# Antibody side chains at the surface of a Rhodobacterales helix-turn-helix protein

A lone histidine, the only one in the target sequence, sat near the end of a helix in this binding site, which also offered basic, acidic and glutamine side chains. The target was a helix-turn-helix protein from Rhodobacterales, and the binder was an antibody Fv.

Target sequence: MNLRERVAKNIIDRRKSIGLSQEDLARQAGLSRAYVGKIENARFSVTIDTIEKIAHALEVEADVLFEPR

Starting design: VH: EVQLVESGGGLVQPGGSLRLSCAASGFTDGLKRMNWVRQAPGKGLEWVGEIISDYNDDTTHYAESVKGRFTISRDDSKNSLYLQMNSLKTEDTAVYYCARELRLFYSDDDDDEDLFPWGQGTTVTVSS VL: DIVMTQTPLSLSVTPGQPASISCKSSQSLLTYNGFTLLNWVLQKPGQSPQRLIYEASNRFSGVPDRFSGSGSGTDFTLKISRVEAEDVGVYYCMQHRKPKTFGQGTKLEIK

Modelled complex:
């Protein structure tokens, strides 16, 4: 599992655990729903700024999104 | 106009099972986020659980009082929501409502019309 | 679980007078990006619940402007500036930040 895939899975797990749809996460992070979908499918190498937006929307520290599985 | 109609309520003995249905009509976007909410006689509203439908995936959450006993599912072909209730207790006696919740977060640009129908409810009585 | 506490639990109001209902949450309902995940719901006698207020202060379509919501964080208020007979029923606050919890309800009656 590469880092892009790990981050995508950690985002999905956290998002689901707090009851957000992809649209909900997108709205909270200031991203499009389509872009969130692509991130969660590990299709993009996301910027640090995008990771920060997602971490804030998920209400975790950004390092949590990189944690080993 | 979206309508939600619950059915499947009835009298059941403790330890029994019942399956409730919620039929949606007047489609615009499918089921999306759906909730079950119940109200015991003379009591307030209690959230039972939710199903969040995301493209290829569904997520469910349950109130602690029903976790492990109740299961929420849906059938896209029938545009219907289900509540499977097992190991029923007298405390589960209530009117059960389904309710649609299109999104959690709104902006000034969002259309708020017809986003949140509640059904009429179906009555479940758990009694010896 | 986020506990929602409403006060008062019962309220009798003379027609034309204001009413105020308080709702407190055990945890903040404010998200990082400024959304407040609190709704108000009314159940009129013998009816299904209906939504009144979303995000603490925004009225749903068709809700009279005599209803107003305020607050943020953990303290919220629903006000009715001039109570009418059709306003009788039970008012619930509901959080939907994690996952969902209702307050106990406030029964509004006409004196």
């Amino acid at each position: 599992m590469n880092l892009r895939e790990r981050v995508a899975k950690n985002i999905i797990d956290r998002r689901k655990s707090i009851g957000l749809s992809q649209e909900d996460l997108a709205r909270q992070a200031g991203l499009s729903r389509a872009y969130v979908g692509k991130i969660e499918n590990a299709r993009f190498s996301v910027t640090i700024d995008t990771i920060e937006k997602i971490a804030h929307a998920l209400e975790v520290e950004a390092d949590v999104l990189f944690e080993p599985r | 106009e979206v309508q939600l109609v619950e059915s499947g309520g009835g009298l059941v003995q403790p330890g029994g099972s019942l399956r409730l249905s919620c039929a949606a009509s007047g489609f615009t976007d499918g089921l999306k986020r759906m909730n079950w909410v119940r109200q015991a006689p003379g009591k307030g509203l209690e959230w039972v659980g939710e199903i969040i439908s995301d493209y290829n995936d569904d997520t469910t959450h349950y109130a602690e009082s029903v976790k492990g006993r109740f299961t929420i599912s849906r059938d896209d072909s029938k545009n219907s929501l289900y509540l499977q209730m097992n190991s029923l207790k007298t405390e589960d006696t209530a009117v059960y409502y389904c309710a649609r919740e299109l999104r959690l977060f709104y902006s000034d640009d969002d259309d708020d019309e017809d986003l949140f129908p509640w059904g009429q409810g179906t009555t479940v009585t758990v009694s010896s | 679980d986020i506990v929602m506490t409403q006060t008062p639990l019962s309220l009798s109001v003379t027609p034309g007078q204001p009413a105020s209902i308080s709702c407190k949450s055990s945890q903040s309902l404010l998200t990082y990006n400024g959304f407040t995940l609190l709704n108000w719901v009314l159940q009129k006698p013998g009816q299904s619940p209906q939504r009144l207020i979303y995000e603490a202060s925004n009225r749903f379509s068709g809700v009279p402007d005599r209803f107003s919501g305020s607050g943020s964080g953990t303290d919220f208020t629903l006000k009715i500036s001039r109570v009418e007979a059709e306003d009788v029923g039970v008012y619930y606050c509901m959080q939907h930040r994690k996952p969902k919890t209702f307050g106990q309800g406030t029964k509004l009656e006409i004196k």

Every structure and every effect on binding here was computed, not measured. H: and L: mark the binder's heavy and light chains, each numbered sequentially, and residues without a prefix belong to the target. Each trial was compared with the parent, meaning the best design up to that point.

## 1. H:F105I/L:F35L/L:R97L

With H:F105I/L:F35L/L:R97L, predicted affinity decreased sharply. In the parent, H:F105 in CDR-H3 lay against L20, D24, R27 and Q28, L:F35 in CDR-L1 also met Q28, and L:R97 in CDR-L3 formed a salt bridge with E59. The variant could not be placed reliably on the target. Two rings and a charge disappeared together, so no single replacement could be blamed.

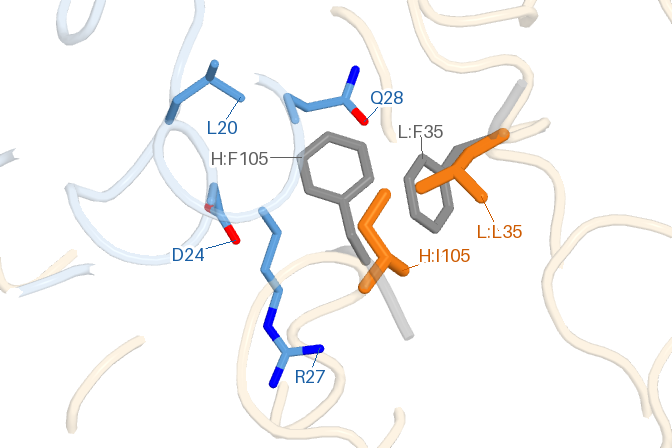
H:F105I/L:F35L overlaid on the parent's pose near L20, D24, R27 and Q28, with old side chains gray, new ones orange and target residues blue. Dashes in these pictures mark polar contacts in a single prediction; the text goes by what most predictions agree on, which may be fewer bonds.

## 2. H:S107Y/L:Y32W

H:S107Y/L:Y32W greatly improved predicted binding and became the parent. In CDR-H3, the serine had only grazed R27, whereas the tyrosine rested against it and hydrogen-bonded to Q28. In CDR-L1, the old tyrosine had contacted and hydrogen-bonded to H56. The tryptophan spread across H56, E59 and V60, with a backbone hydrogen bond to E59.

Elsewhere, H:D109 gained a salt bridge with R27 and L:N33 a hydrogen bond to H56, while H:R103 lost its bridge to E23, and H:L104 and H:F105 gave up contacts with D24. The larger aromatic surfaces probably outweighed those losses, though their shares were not separated.

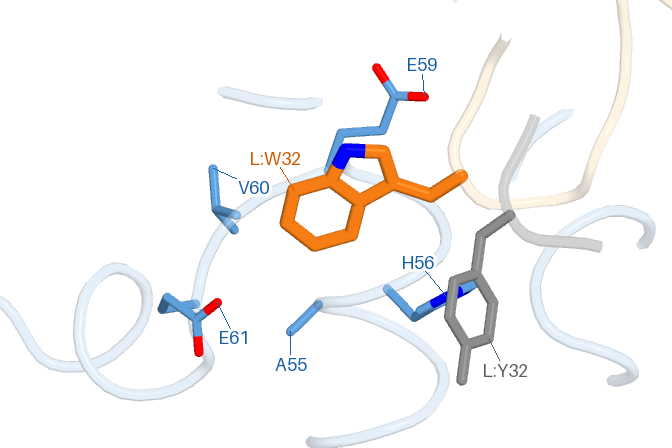
L:Y32W beside A55, H56, E59, V60 and E61.

## 3. H:F105A/H:D109I

Predicted binding was strongly reduced by H:F105A/H:D109I in CDR-H3. The phenylalanine had covered L20 and Q28, and the aspartate had paired with R27, but neither new residue held a lasting contact. H:Y107 also let go of R27 and Q28, and H:D110 lost its bridge to R27, suggesting that the disturbance spread along the loop.

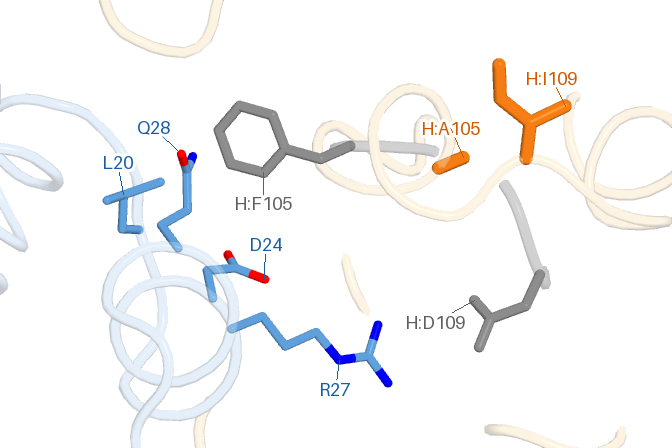
H:F105A/H:D109I with L20, D24, R27 and Q28.

## 4. L:N33T

L:N33T, in CDR-L1, increased predicted affinity and was carried forward. The asparagine had hydrogen-bonded to H56 and to both the side chain and backbone of Q28. Threonine kept only the packing and side-chain bond with Q28, but neighbouring L:W32 gained a backbone hydrogen bond to H56. The β-branched residue may have settled the loop into a better-fitting shape.

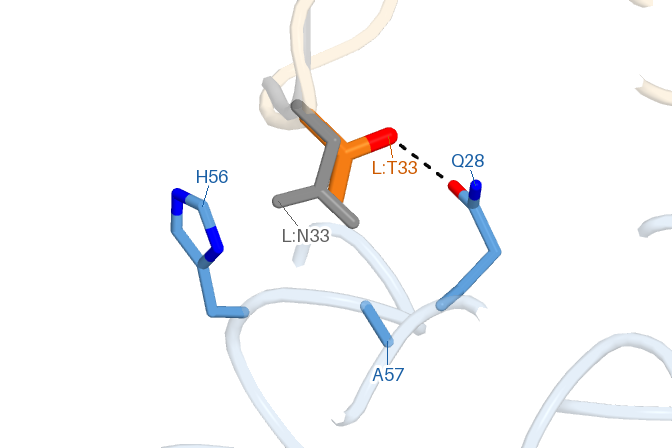
L:N33T near Q28, H56 and A57.

## 5. L:W32S

The CDR-L1 replacement L:W32S caused a large decrease in predicted affinity. Tryptophan had covered H56, E59 and V60 while its backbone bonded to H56 and E59, and no dependable complex emerged with serine. Since serine has the same backbone groups, the missing indole ring was the likely cause.

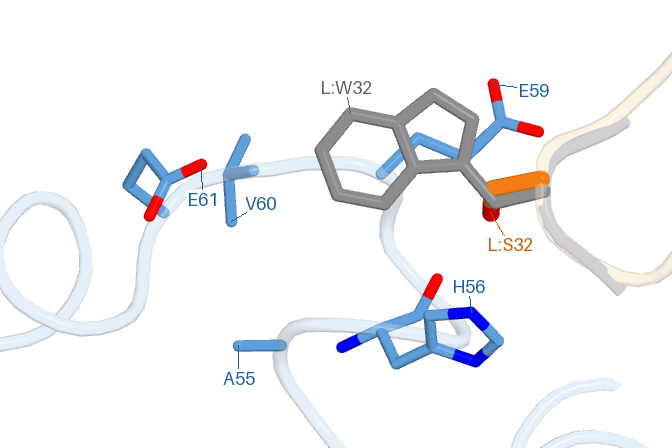
L:W32S superimposed on the parent's pose, with A55, H56, E59, V60 and E61.

## 6. H:F105G/L:W32R

H:F105G/L:W32R left predicted binding much reduced. In CDR-L1, arginine kept the contacts with H56 and E59, traded packing against V60 for a bond to its backbone, and added a salt bridge with E61. In CDR-H3, glycine abandoned L20 and Q28 and merely brushed R27.

Although H:R103 regained E23, H:Y55 lost its packing against R33, H:Y107 its bond to Q28, and H:D110 its bridge to R27. New charge pairs apparently could not make up for removing both aromatic side chains.

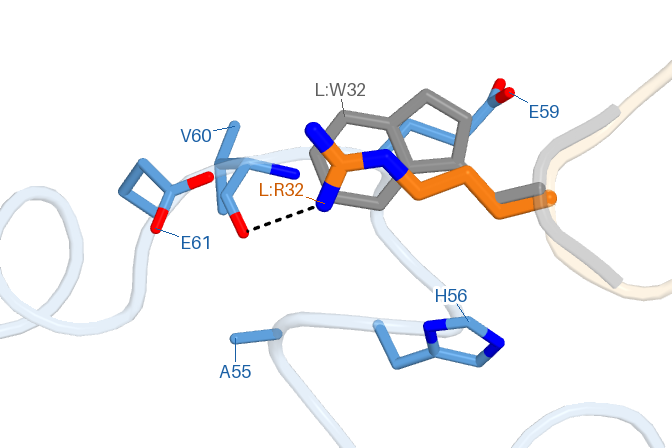
L:W32R alongside A55, H56, E59, V60 and E61.

## 7. H:R33F/H:D58G/L:R97Y

Predicted affinity decreased steeply with H:R33F/H:D58G/L:R97Y. H:R33 in CDR-H1 had paired with D24 and bonded to the G19 backbone, L:R97 had paired with E59, and H:D58 in CDR-H2 had only skimmed K16. The variant's placement was uncertain. Neutral rings cannot form the arginines' salt bridges, a plausible explanation, although glycine could also have loosened CDR-H2.

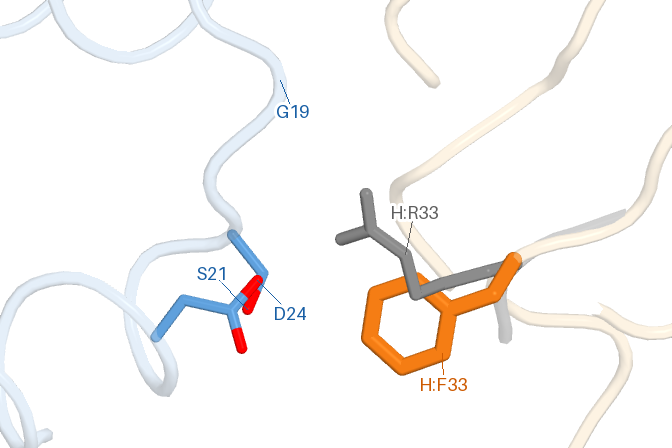
H:R33F overlaid on the parent's pose near G19, S21 and D24.

## 8. H:D110E

After H:D110E, predicted binding was essentially unchanged, and the parent stayed. Both acids formed a salt bridge from CDR-H3 to R27. The long, flexible arginine presumably accommodated the extra methylene group without gaining anything from it.

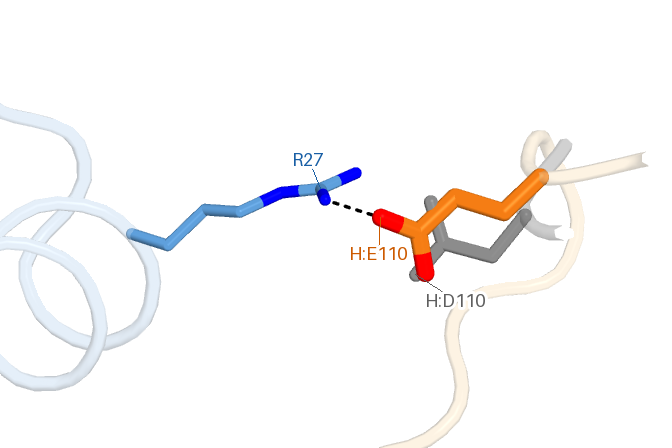
H:D110E next to R27.

## 9. H:Y55D/H:Y107D/L:W32R

The combination H:Y55D/H:Y107D/L:W32R greatly reduced predicted binding. Each new side chain formed a salt bridge: H:D55 in CDR-H2 with target R33, H:D107 with R27, and L:R32 with E61. In exchange, the binder lost aromatic packing against R33, R27 and V60, along with the tyrosine's hydrogen bond to Q28. Exposed ion pairs compete with water, which may explain why matching charges did not compensate.

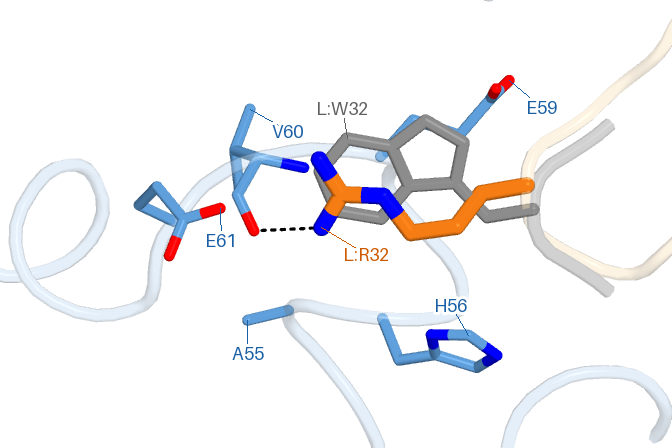
L:W32R with A55, H56, E59, V60 and E61.

## 10. H:D54E/H:D57I

H:D54E/H:D57I, both in CDR-H2, brought a large drop in predicted affinity. H:D54 had bridged to R15, nestled against S21 and Q22, and bonded to the Q22 backbone, while H:D57 had paired with K16. No trustworthy binding geometry was obtained. Glutamate may have been too long for that niche, and isoleucine removed a charge, so either could have been responsible.

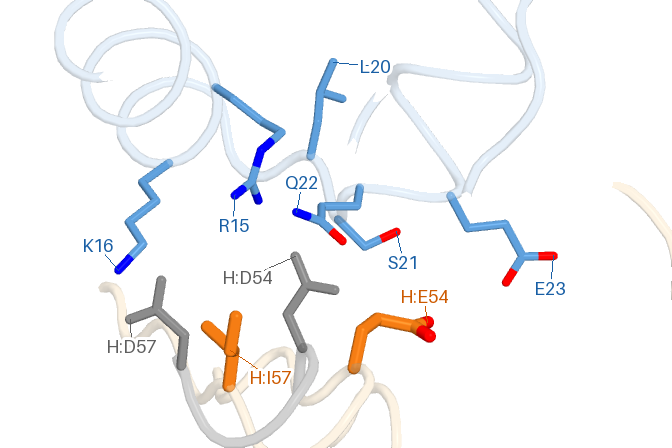
H:D54E/H:D57I laid over the parent's pose, with R15, K16, L20, S21, Q22 and E23.

## 11. H:L104H

Predicted binding was sharply reduced by H:L104H. This CDR-H3 leucine had made only glancing contact with G19, L20 and D24, and histidine found no stable partner. H:Y107 lost its bond to Q28 and H:D110 its bridge to R27, although an unfavourable approach of H:R103 to R27 also disappeared. The leucine probably helped position the loop, a role its own light contacts concealed.

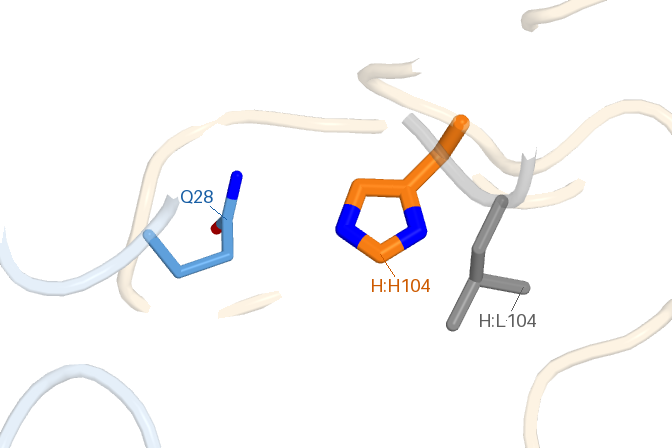
H:L104H and Q28, with the parent laid onto the variant's pose.

## 12. L:R97G

L:R97G decreased predicted affinity by a wide margin. It removed the CDR-L3 salt bridge with E59, and the Fv no longer had a well-defined position on the target. This single replacement showed that the arginine mattered in the model, though glycine's flexibility may have added to the cost of losing the charge.

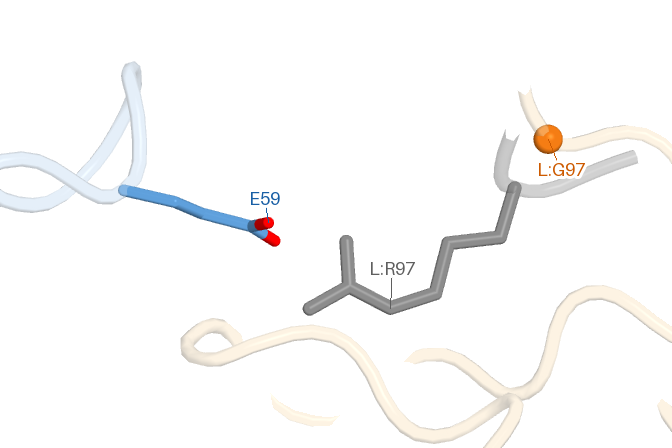
L:R97G beside E59.

## 13. H:D110N/L:T31V

With H:D110N/L:T31V, predicted binding was reduced. Neutral asparagine lost the CDR-H3 bridge to R27. In CDR-L1, valine rested against E59, which threonine had scarcely reached, and H:I52 gained contact with S21. Given that glutamate had been tolerated in place of H:D110, the missing charge seemed the likelier cause, but it was not tested alone.

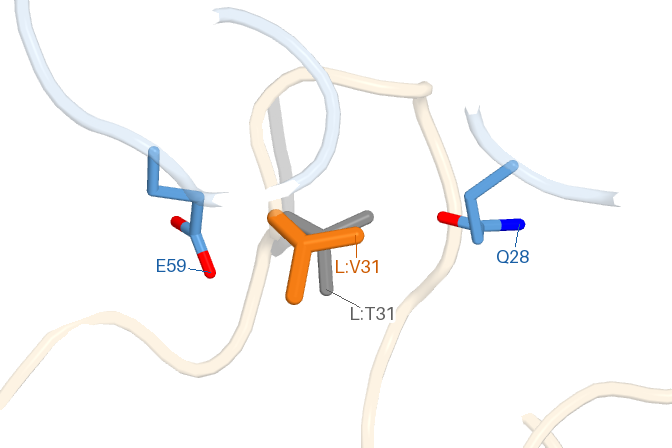
L:T31V near Q28 and E59.

## 14. L:W32V/L:F35Q

A large decrease in predicted affinity followed L:W32V/L:F35Q. These CDR-L1 rings had covered H56, E59 and V60, and Q28, respectively, and the variant yielded no reliable complex. Valine is hydrophobic but small, and glutamine is polar and flexible, so the pair probably lacked the broad surfaces this region suited.

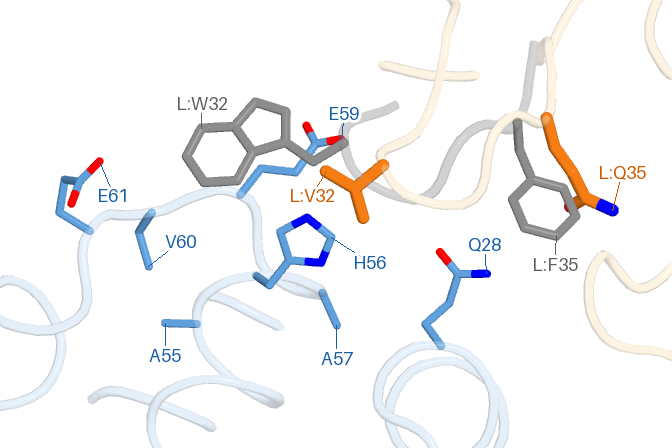
L:W32V/L:F35Q superimposed on the parent's pose, with Q28, A55, H56, A57, E59, V60 and E61.

## 15. H:L102P/H:D114Y/L:K98Q

Predicted affinity increased with H:L102P/H:D114Y/L:K98Q, which became the parent. In CDR-L3, glutamine settled against I18, where lysine had made no persistent contact. Neither CDR-H3 position engaged the target steadily before or after, yet packing appeared between H:I52 and S21, H:F105 and D24, and L:T31 and E59. The I18 contact or a reshaped CDR-H3 could have helped, and the trial did not distinguish them.

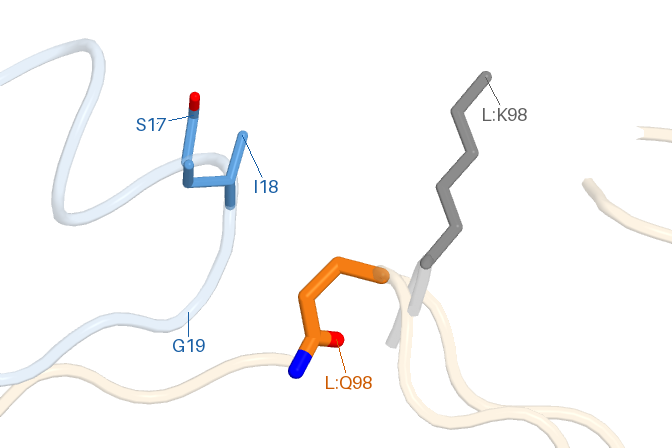
L:K98Q with S17, I18 and G19.

## 16. H:I52L/L:W32D/L:R97Y

H:I52L/L:W32D/L:R97Y reduced predicted binding severely. H:I52 in CDR-H2 had lain against G19 and S21, while L:W32 and L:R97 had both engaged E59. The variant's binding mode was unresolved. Both light-chain positions had already been sensitive to single replacements, and aspartate might also have repelled E59, so little could be concluded about the leucine.

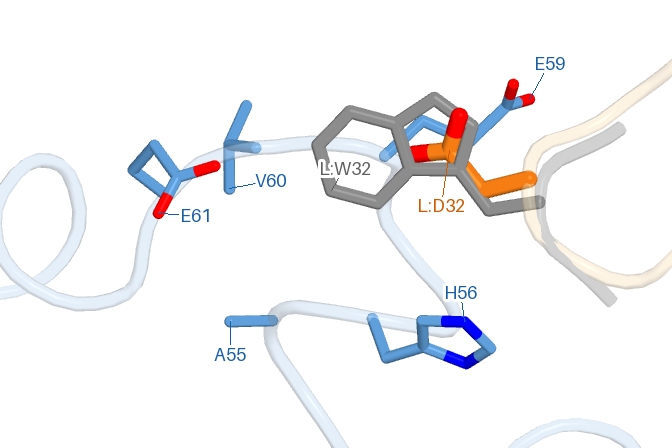
L:W32D overlaid on the parent's pose near A55, H56, E59, V60 and E61.

## 17. H:D54H

With H:D54H in CDR-H2, predicted affinity decreased greatly. Aspartate had combined a salt bridge to R15 with a close fit against S21 and Q22 and a bond to the Q22 backbone. The histidine variant could not be positioned with any certainty. A bulkier, mostly neutral ring was probably a poor match in both size and charge.

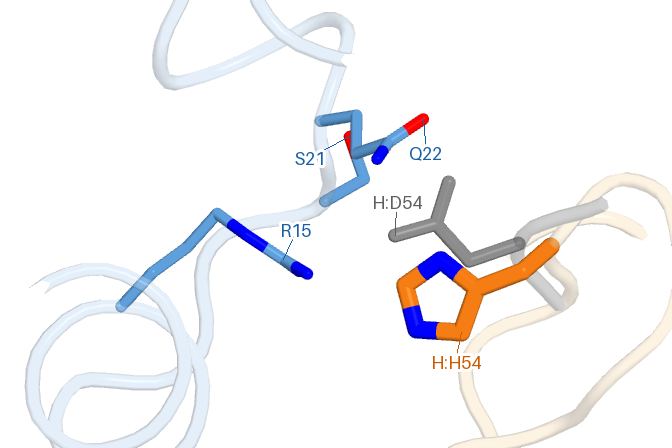
H:D54H laid over the parent's pose, with R15, S21 and Q22.

## The best design and what the predictions favored

The design from trial 15 ranked highest, with predicted binding far better than at the start. It carried H:L102P/H:S107Y/H:D114Y and L:Y32W/L:N33T/L:K98Q.

Final design: VH: EVQLVESGGGLVQPGGSLRLSCAASGFTDGLKRMNWVRQAPGKGLEWVGEIISDYNDDTTHYAESVKGRFTISRDDSKNSLYLQMNSLKTEDTAVYYCAREPRLFYYDDDDDEYLFPWGQGTTVTVSS VL: DIVMTQTPLSLSVTPGQPASISCKSSQSLLTWTGFTLLNWVLQKPGQSPQRLIYEASNRFSGVPDRFSGSGSGTDFTLKISRVEAEDVGVYYCMQHRQPKTFGQGTKLEIK

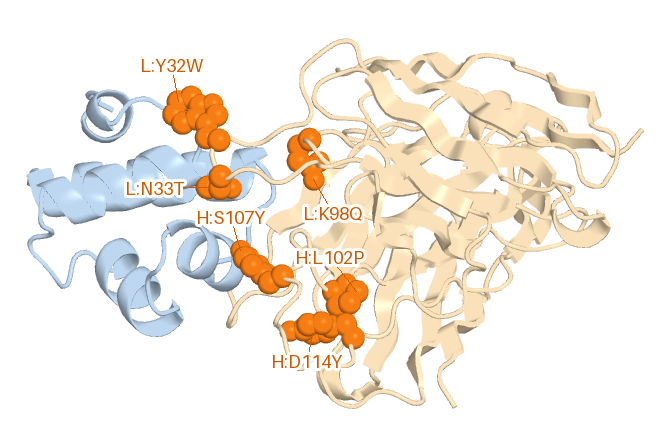
The whole final complex, with the target pale blue, the binder pale orange and side chains that differ from the start as orange spheres.

Around H56, E59 and V60, the predictions favored a broad aromatic side chain, L:W32, and a positive one, L:R97. At R15 and Q22 they favored the short acid H:D54. Single replacements supported each of these, as well as threonine at L:T33 and leucine at H:L104, which probably shaped their loops.

Around R27 and Q28, the preferred arrangement was the rings of H:F105, H:Y107 and L:F35 with an acid at H:D110, where glutamate served about equally well. The best design also kept H:R33 opposite D24, H:D57 opposite K16 and H:Y55 against target R33. Evidence that these residues were needed came only from combined replacements, so it was less certain.

The predictions argued against shrinking the interface rings, exchanging them for extra salt bridges, or neutralizing established charge pairs. They also argued against treating a loop residue as free to change just because it made little contact with the target.